Our target is ThiS, a thiamine biosynthesis protein from an unclassified Candidatus Rokubacteria organism. The site spans a strand near its N-terminus, a neighbouring helix and loop, and part of its glycine-rich tail.

The target sequence: MKVILRNPKREVQVAGGRRVKDVLRELEIIPETVLVIRGDTLVTADQMVTDDDTIELRPVMSGGSASRGAPRGEASGEMIGDAS

Our binder is a nanobody, and it starts as: DVQLVESGGGLVQPGGSLRLSCAASGRTSSIKAVGWFRQAPGKEREFVVAILPGNITLDAVSLEGRFTISRDNAKNTVYLQINSLRPEDTAVYYCASSLQSAVELLSRPAEYDYWGQGTLVTVSS

Structure prediction before any mutation:
Amino acid sequence: MKVILRNPKREVQVAGGRRVKDVLRELEIIPETVLVIRGDTLVTADQMVTDDDTIELRPVMSGGSASRGAPRGEASGEMIGDAS
Amino acid sequence: DVQLVESGGGLVQPGGSLRLSCAASGRTSSIKAVGWFRQAPGKEREFVVAILPGNITLDAVSLEGRFTISRDNAKNTVYLQINSLRPEDTAVYYCASSLQSAVELLSRPAEYDYWGQGTLVTVSS
């Protein structure tokens, strides 16, 4: 499946056949920080996506100048294994 | 520390192809992501593509799929395949490594900890 991000427009290919929230977790995106759009329709984090789907992510806090408690700080934790 | 060395730049004709290499050395086990950026004369450094854990790729859509990243872990090397070259692709191409893999951050140059020296790609009209 294809995931579209903006500013700049970027795309990621990942496996479908799972819930939107599982896709977002693999990409280290907090579900509450984005709106998920499939075609012209908002979809929820609990909805299933297939390998042929395309979703677009739009930030929920558009226009904000200060990030409050941004979860993607310097340490994105889960992928840091035994980093030497 | 990580050292990155790009190679493979040169002069090519429009419509041609080129493969850039980014060889990593030093503390390479700490690398979570590798990205390619480019800087054309008089312009800001622009995100091209990145590779993340699990061979997940993050691509700039404006480049229309002409740029493909791949990795050879046995050689600690990341490649950038550039196809259908256009004069506007003329730039210095940089590879960079990051200690994080958050996809929303990896288009930002400031999120990369180590940078190569760059390799020049010139597409003659």
């Amino acid at each position: 499946m294809k995931v579209i991000l903006r500013n700049p427009k970027r795309e990621v290919q990942v496996a479908g056949g799972r819930r939107v929230k599982d896709v977002l977790r693999e990409l280290e995106i907090i579900p509450e920080t984005v709106l998920v759009i499939r075609g012209d329709t908002l979809v929820t984090a609990d909805q299933m996506v297939t390998d042929d789907d395309t979703i677009e992510l739009r930030p929920v806090m558009s226009g904000g100048s200060a990030s409050r408690g941004a979860p993607r700080g310097e340490a994105s934790g889960e992928m840091i294994g035994d980093a030497s | 520390d990580v050292q990155l060395v790009e190679s493979g730049g040169g002069l090519v004709q429009p419509g041609g192809s080129l493969r850039l290499s980014c060889a990593a050395s030093g503390r390479t086990s700490s690398i979570k992501a590798v990205g390619w950026f480019r800087q054309a004369p008089g312009k800001e450094r622009e995100f091209v593509v990145a590779i993340l854990p699990g061979n997940i790729t993050l691509d700039a859509v404006s480049l229309e799929g002409r740029f493909t990243i791949s990795r050879d872990n046995a050689k600690n090397t990341v490649y950038l395949q550039i196809n259908s070259l256009r004069p506007e692709d003329t730039a210095v191409y940089y590879c960079a490594s990051s200690l994080q893999s958050a996809v929303e951050l990896l288009s930002r140059p400031a999120e990369y900890d180590y940078w190569g020296q760059g390799t020049l790609v010139t597409v003659s009209s």

Numbering runs sequentially along each chain, with no antibody scheme. Every structure and outcome here is a computed prediction, and none comes from an assay.

At the start, the binder's CDR2 pairs with the target strand around E11, while CDR3 reaches from the target's R10 to L27, E28 and I29. Each round mutates the best design so far and is compared with it.

We begin with L58->R, in CDR2. The predicted grip on the target loosens drastically. Leucine rests against the target's R10 and V12, whereas the arginine variant has no reliable placement. A positive charge probably fits poorly between another arginine and a hydrophobic valine.

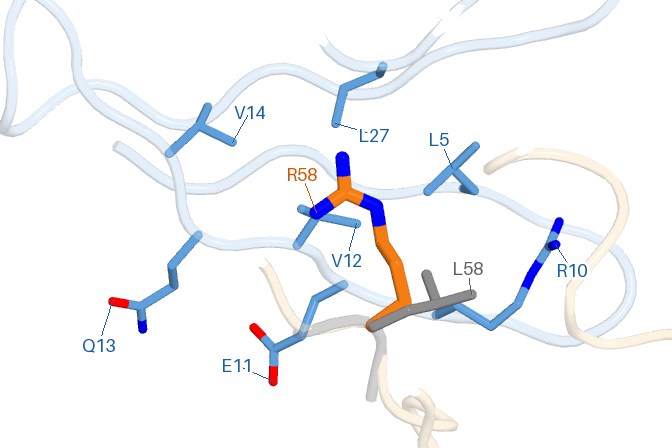
L58->R near the target's R10 and V12, with the old side chain gray, the new one orange and target residues blue. These views use one predicted model apiece and draw its polar contacts as dashes; the description keeps to bonds found in a majority of the models.

Next is E104->V, in CDR3. For predicted binding, it is severely detrimental. Glutamate touches the target's I29 and hydrogen-bonds through its backbone to R10. Valine offers the same backbone, yet no convincing complex forms, so the lost charge or added branching may be responsible.

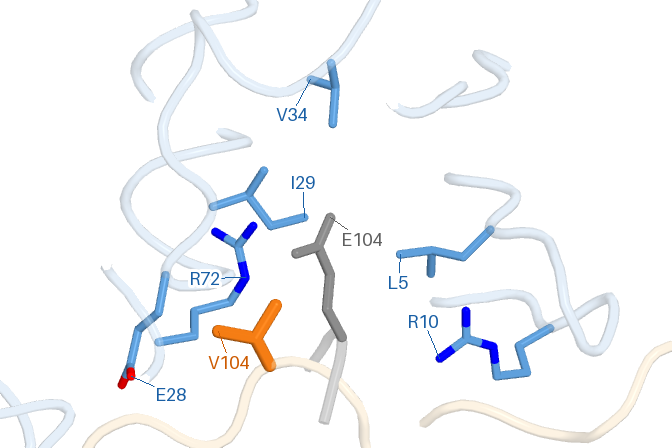
E104->V beside the target's R10 and I29.

A102->R, also in CDR3, appears beneficial to modelled binding. Alanine only grazes the target's E28, and arginine brushes L27, E28 and I30. The binder shifts, and its V103 leaves the target's L5. These light contacts don't explain the gain, but we carry R102 forward.

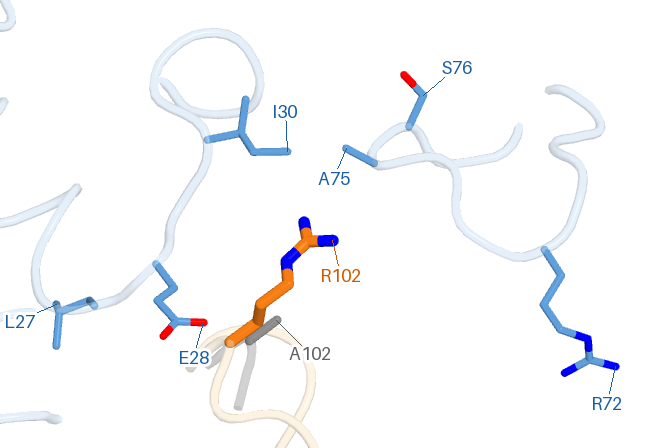
A102->R with the target's L27, E28 and I30.

Here's what P53->R does to this binder: it leaves predicted affinity about unchanged. This CDR2 proline now has no stable partner. In a shifted pose, arginine forms a salt bridge with the target's E28 and a hydrogen bond to the backbone of E26. The cost of immobilizing and desolvating it may cancel those gains. We keep proline.

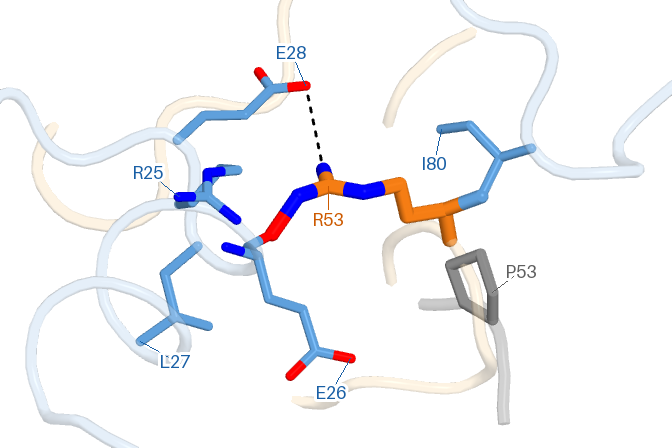
P53->R with the target's E26 and E28.

After V103->S, computed binding deteriorates. Valine lies against the target's L27 and I29. Serine keeps the backbone pairing with L27 and adds a hydrogen bond there, but the binder moves and the I29 contact goes. This hydrophobic patch seems to value nonpolar packing over an extra polar bond.

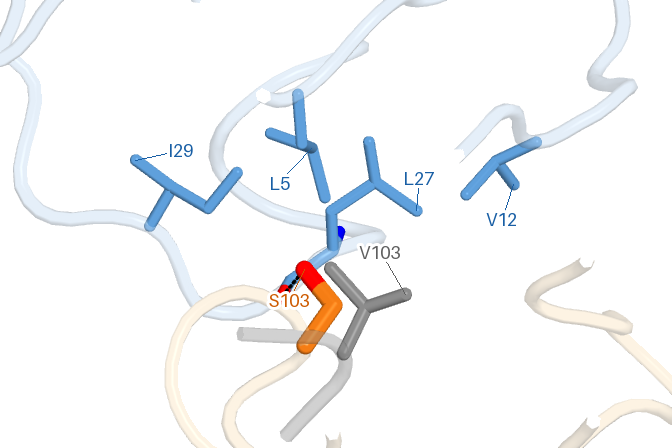
V103->S beside the target's L27 and I29.

Now take the mutant D59->T/R102->K/V103->Y: predicted binding is greatly diminished. Beforehand, the binder's D59 and V103 pair backbones with the target's E11 and L27, respectively, and afterwards no dependable pose remains. Tyrosine may be too bulky for valine's place, but we can't separate the three mutations.

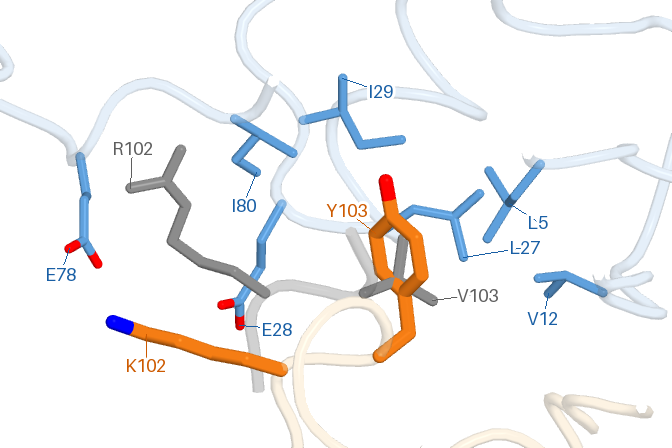
V103->Y and R102->K near the target's L27, E28 and I29.

With D59->P, the modelled grip loosens sharply. Aspartate makes a main-chain hydrogen bond with the target's E11, and the variant finds no settled position. Proline lacks an amide hydrogen and restricts the backbone, either of which could disrupt strand pairing.

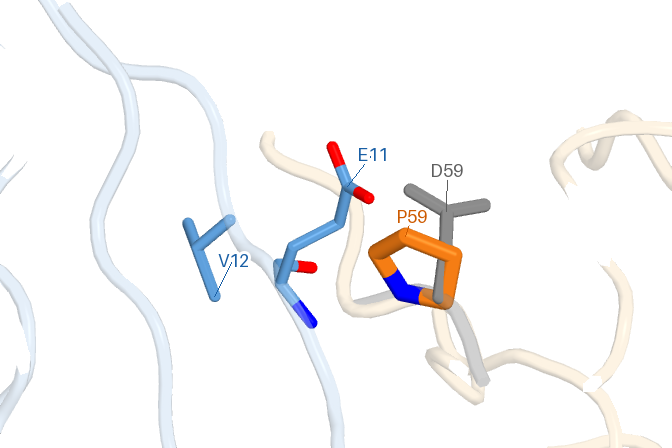
D59->P beside the target's E11 and V12.

For predicted binding, R102->S is neutral. Arginine's glancing contacts give way to a hydrogen bond with the backbone of the target's E28. As the binder resettles, its V103 trades the target's I29 for L5, and its I56 loses the target's V14. So a positive charge seems dispensable here, although R102 stays.

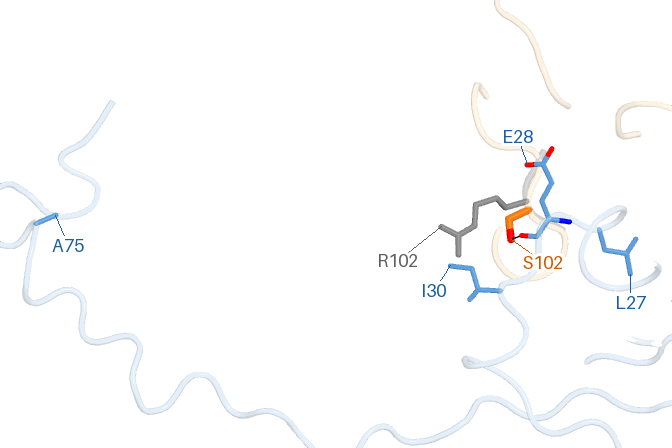
R102->S with the target's L27, E28 and I30.

T57->D appears detrimental to computed binding. Both residues only skim the target's E11, V12 and Q13, and the binder's V103 gains contact with the target's L5. The contacts offer no clear cause, though repulsion from E11 is plausible.

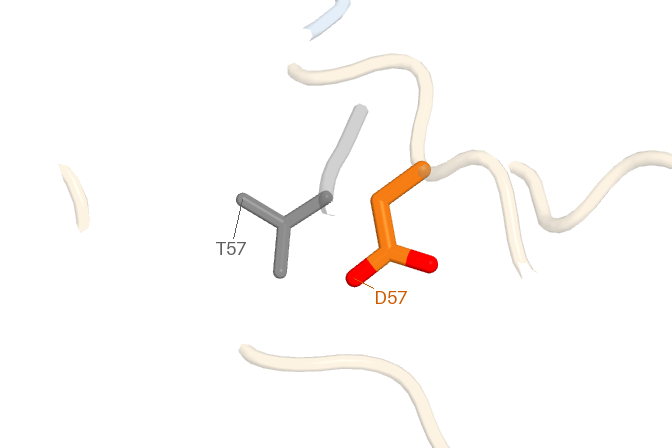
T57->D, with no target residue near enough to be drawn.

Here's what S107->T does: it lowers expected affinity dramatically. This CDR3 serine nestles against the target's P8 and R10 and hydrogen-bonds to the latter. Threonine retains a hydroxyl, yet the binder can't be placed reliably, suggesting there is no room for another methyl group.

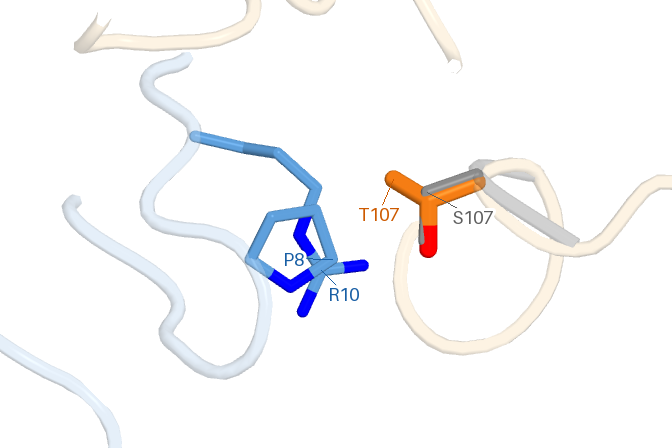
S107->T beside the target's P8 and R10.

After S101->D, predicted binding deteriorates steeply. Serine hydrogen-bonds to the target's E28, while aspartate yields no well-defined complex. Replacing a donor with a negative charge, right beside a glutamate, probably turns attraction into repulsion.

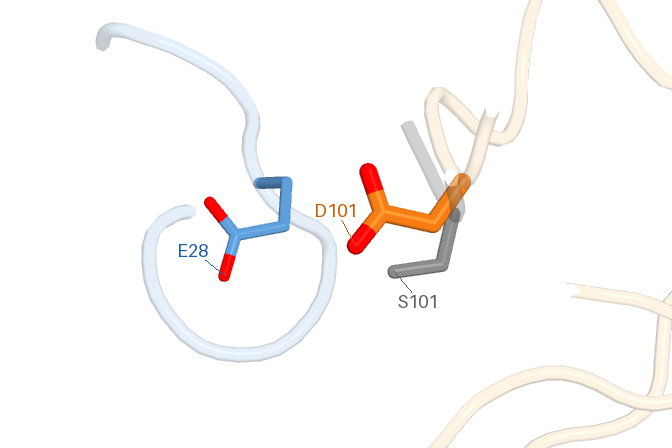
S101->D with the target's E28.

In the mutant I56->H/L58->K/S101->Y, modelled binding is heavily diminished. The original residues touch the target at V14, E26 and L27 for isoleucine, R10 and V12 for leucine, and E28 for serine. The variant has no trustworthy pose. Lysine at 58 recalls the earlier arginine, but any of the three could contribute.

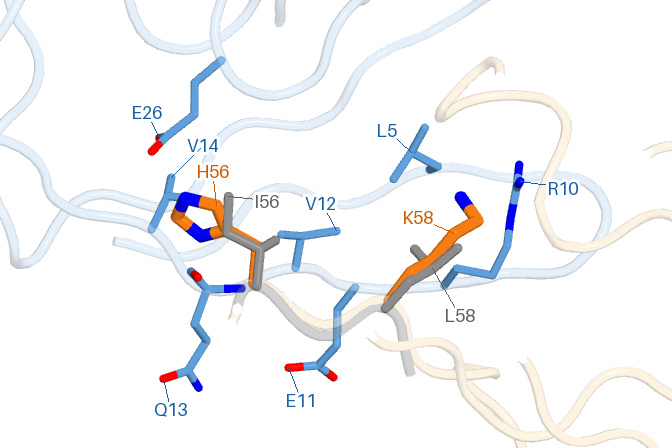
I56->H and L58->K near the target's R10, V12, V14 and E26.

The predicted grip of the R102->V variant loosens. Where arginine brushes the target's L27, E28 and I30, valine only grazes S67. The binder reorients, bringing its V34 and R71 against the target's I80. Since arginine and serine both fare better than alanine or valine, this position may prefer a polar side chain.

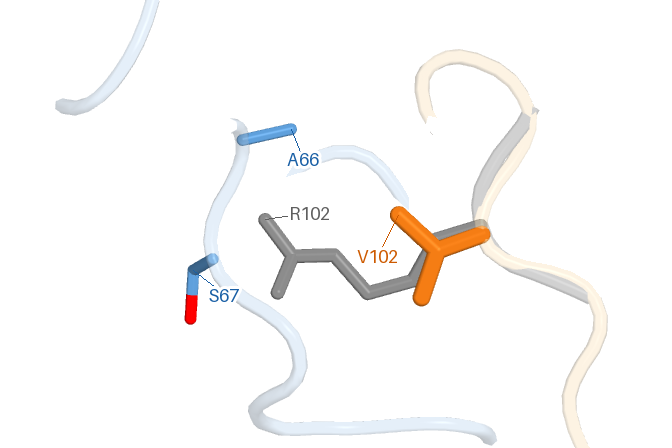
R102->V near the target's A66 and S67.

For computed binding, I56->P/R102->H/E104->L is strongly detrimental. No clear arrangement replaces the one in which isoleucine meets the target's helix and glutamate's backbone bonds to its R10. Proline may distort CDR2, and position 104 again loses its acid, but the effects are entangled.

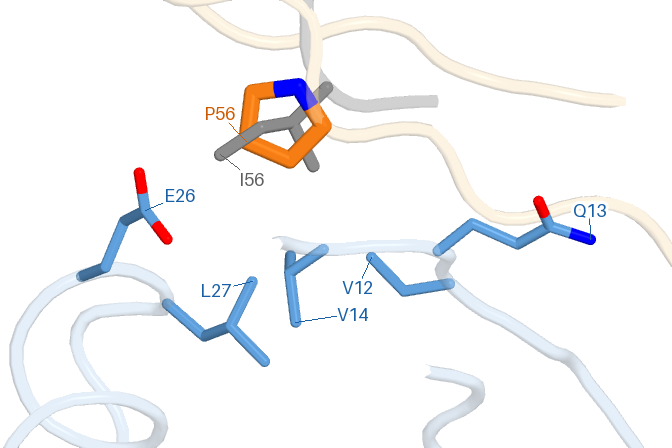
I56->P with the target's V14, E26 and L27.

E104->D appears highly beneficial to predicted binding. Aspartate keeps the backbone hydrogen bond to the target's R10 and restores packing against I29, which glutamate no longer makes in the best design so far. The pose adjusts, so that the binder's R102 settles onto the target's I30 while its L58 leaves the target's V12. The same charge on a shorter side chain may let CDR3 sit more snugly. We carry D104 forward.

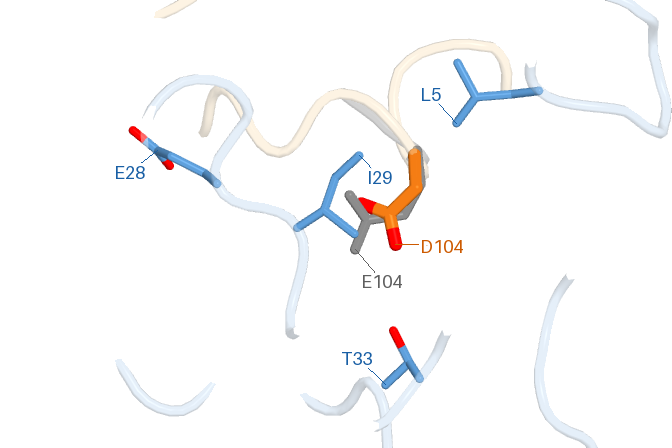
E104->D near the target's L5, I29 and T33.

Here's what P53->R/G54->R/L58->I does: it raises predicted affinity. Neither the proline nor the glycine has a lasting contact. Now R53 forms a salt bridge with the target's E28, and R54 forms one with its E26 and also reaches its D82. Isoleucine keeps the target's R10 and recovers V12. As the binder shifts, T28, S29 and I31 in CDR1 gain hydrogen bonds to the backbone of the target's tail.

Charge complementarity is a plausible contributor, but P53->R alone is neutral in an earlier design, and no single mutation can take the credit. All three go forward.

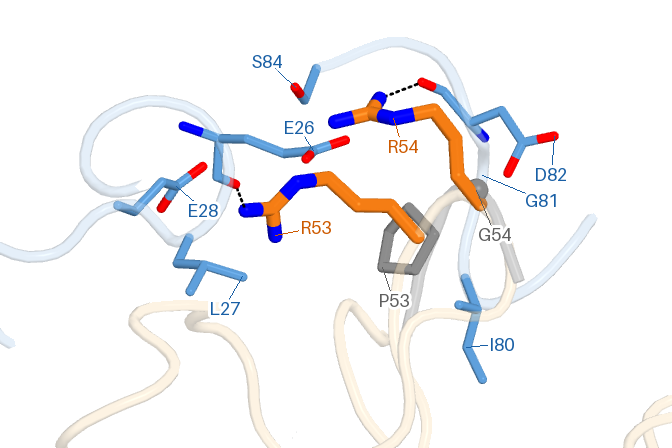
P53->R and G54->R with the target's E26, E28 and D82.

After I31->T/L99->R/D104->E, modelled binding deteriorates. Isoleucine touches the target's M79 and pairs backbones with I80, and leucine grazes G69 and A70. Neither replacement holds a stable contact, and the binder's T28 and S29 lose their bonds to the tail. Glutamate keeps the target's R10 but gives up I29. That fits the earlier preference for aspartate, though the other mutations may share the blame.

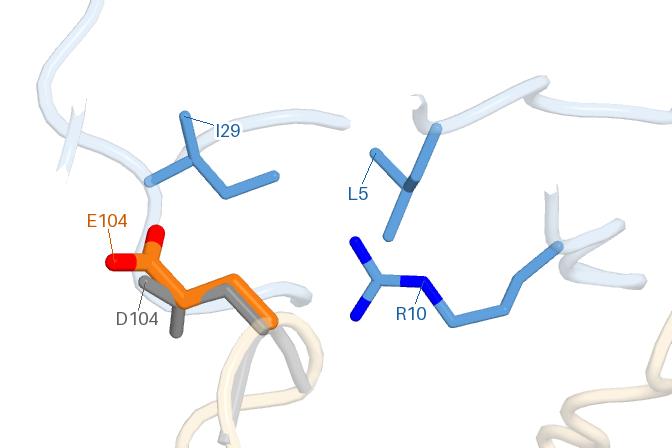
D104->E beside the target's L5, R10 and I29.

The best design overall therefore carries P53->R/G54->R/L58->I/A102->R/E104->D. It is predicted to bind far better than the start, with a confidently modelled interface.

Its sequence: DVQLVESGGGLVQPGGSLRLSCAASGRTSSIKAVGWFRQAPGKEREFVVAILRRNITIDAVSLEGRFTISRDNAKNTVYLQINSLRPEDTAVYYCASSLQSRVDLLSRPAEYDYWGQGTLVTVSS

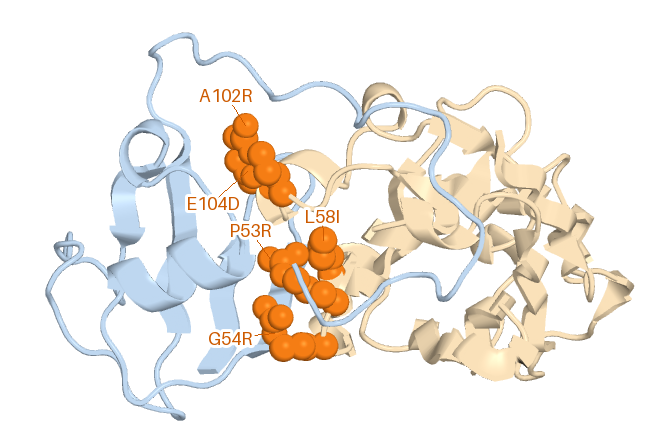
The final complex, with the target pale blue, the binder pale orange and side chains that differ from the start as orange spheres.

So what does this target want? Along its strand, the predictions favor backbone pairing from the binder's D59 and V61, with hydrophobic side chains at binder positions 56 and 58. At its acidic E26 and E28, they favor arginines at binder positions 53 and 54, at least together with I58. In that design, the target's tail lies along CDR1 and the framework's R71 and N73.

In CDR3, the predictions favor a hydrogen-bonding serine at 101, a polar residue at 102, a compact hydrophobic one at 103 and a small serine at 107. Aspartate at 104 gives the largest predicted gain of any single mutation.

They disfavor positive charge at binder position 58, acids at 57 or 101, proline at 59, valine at 102 or 104, serine at 103, and even one extra methyl group at 107.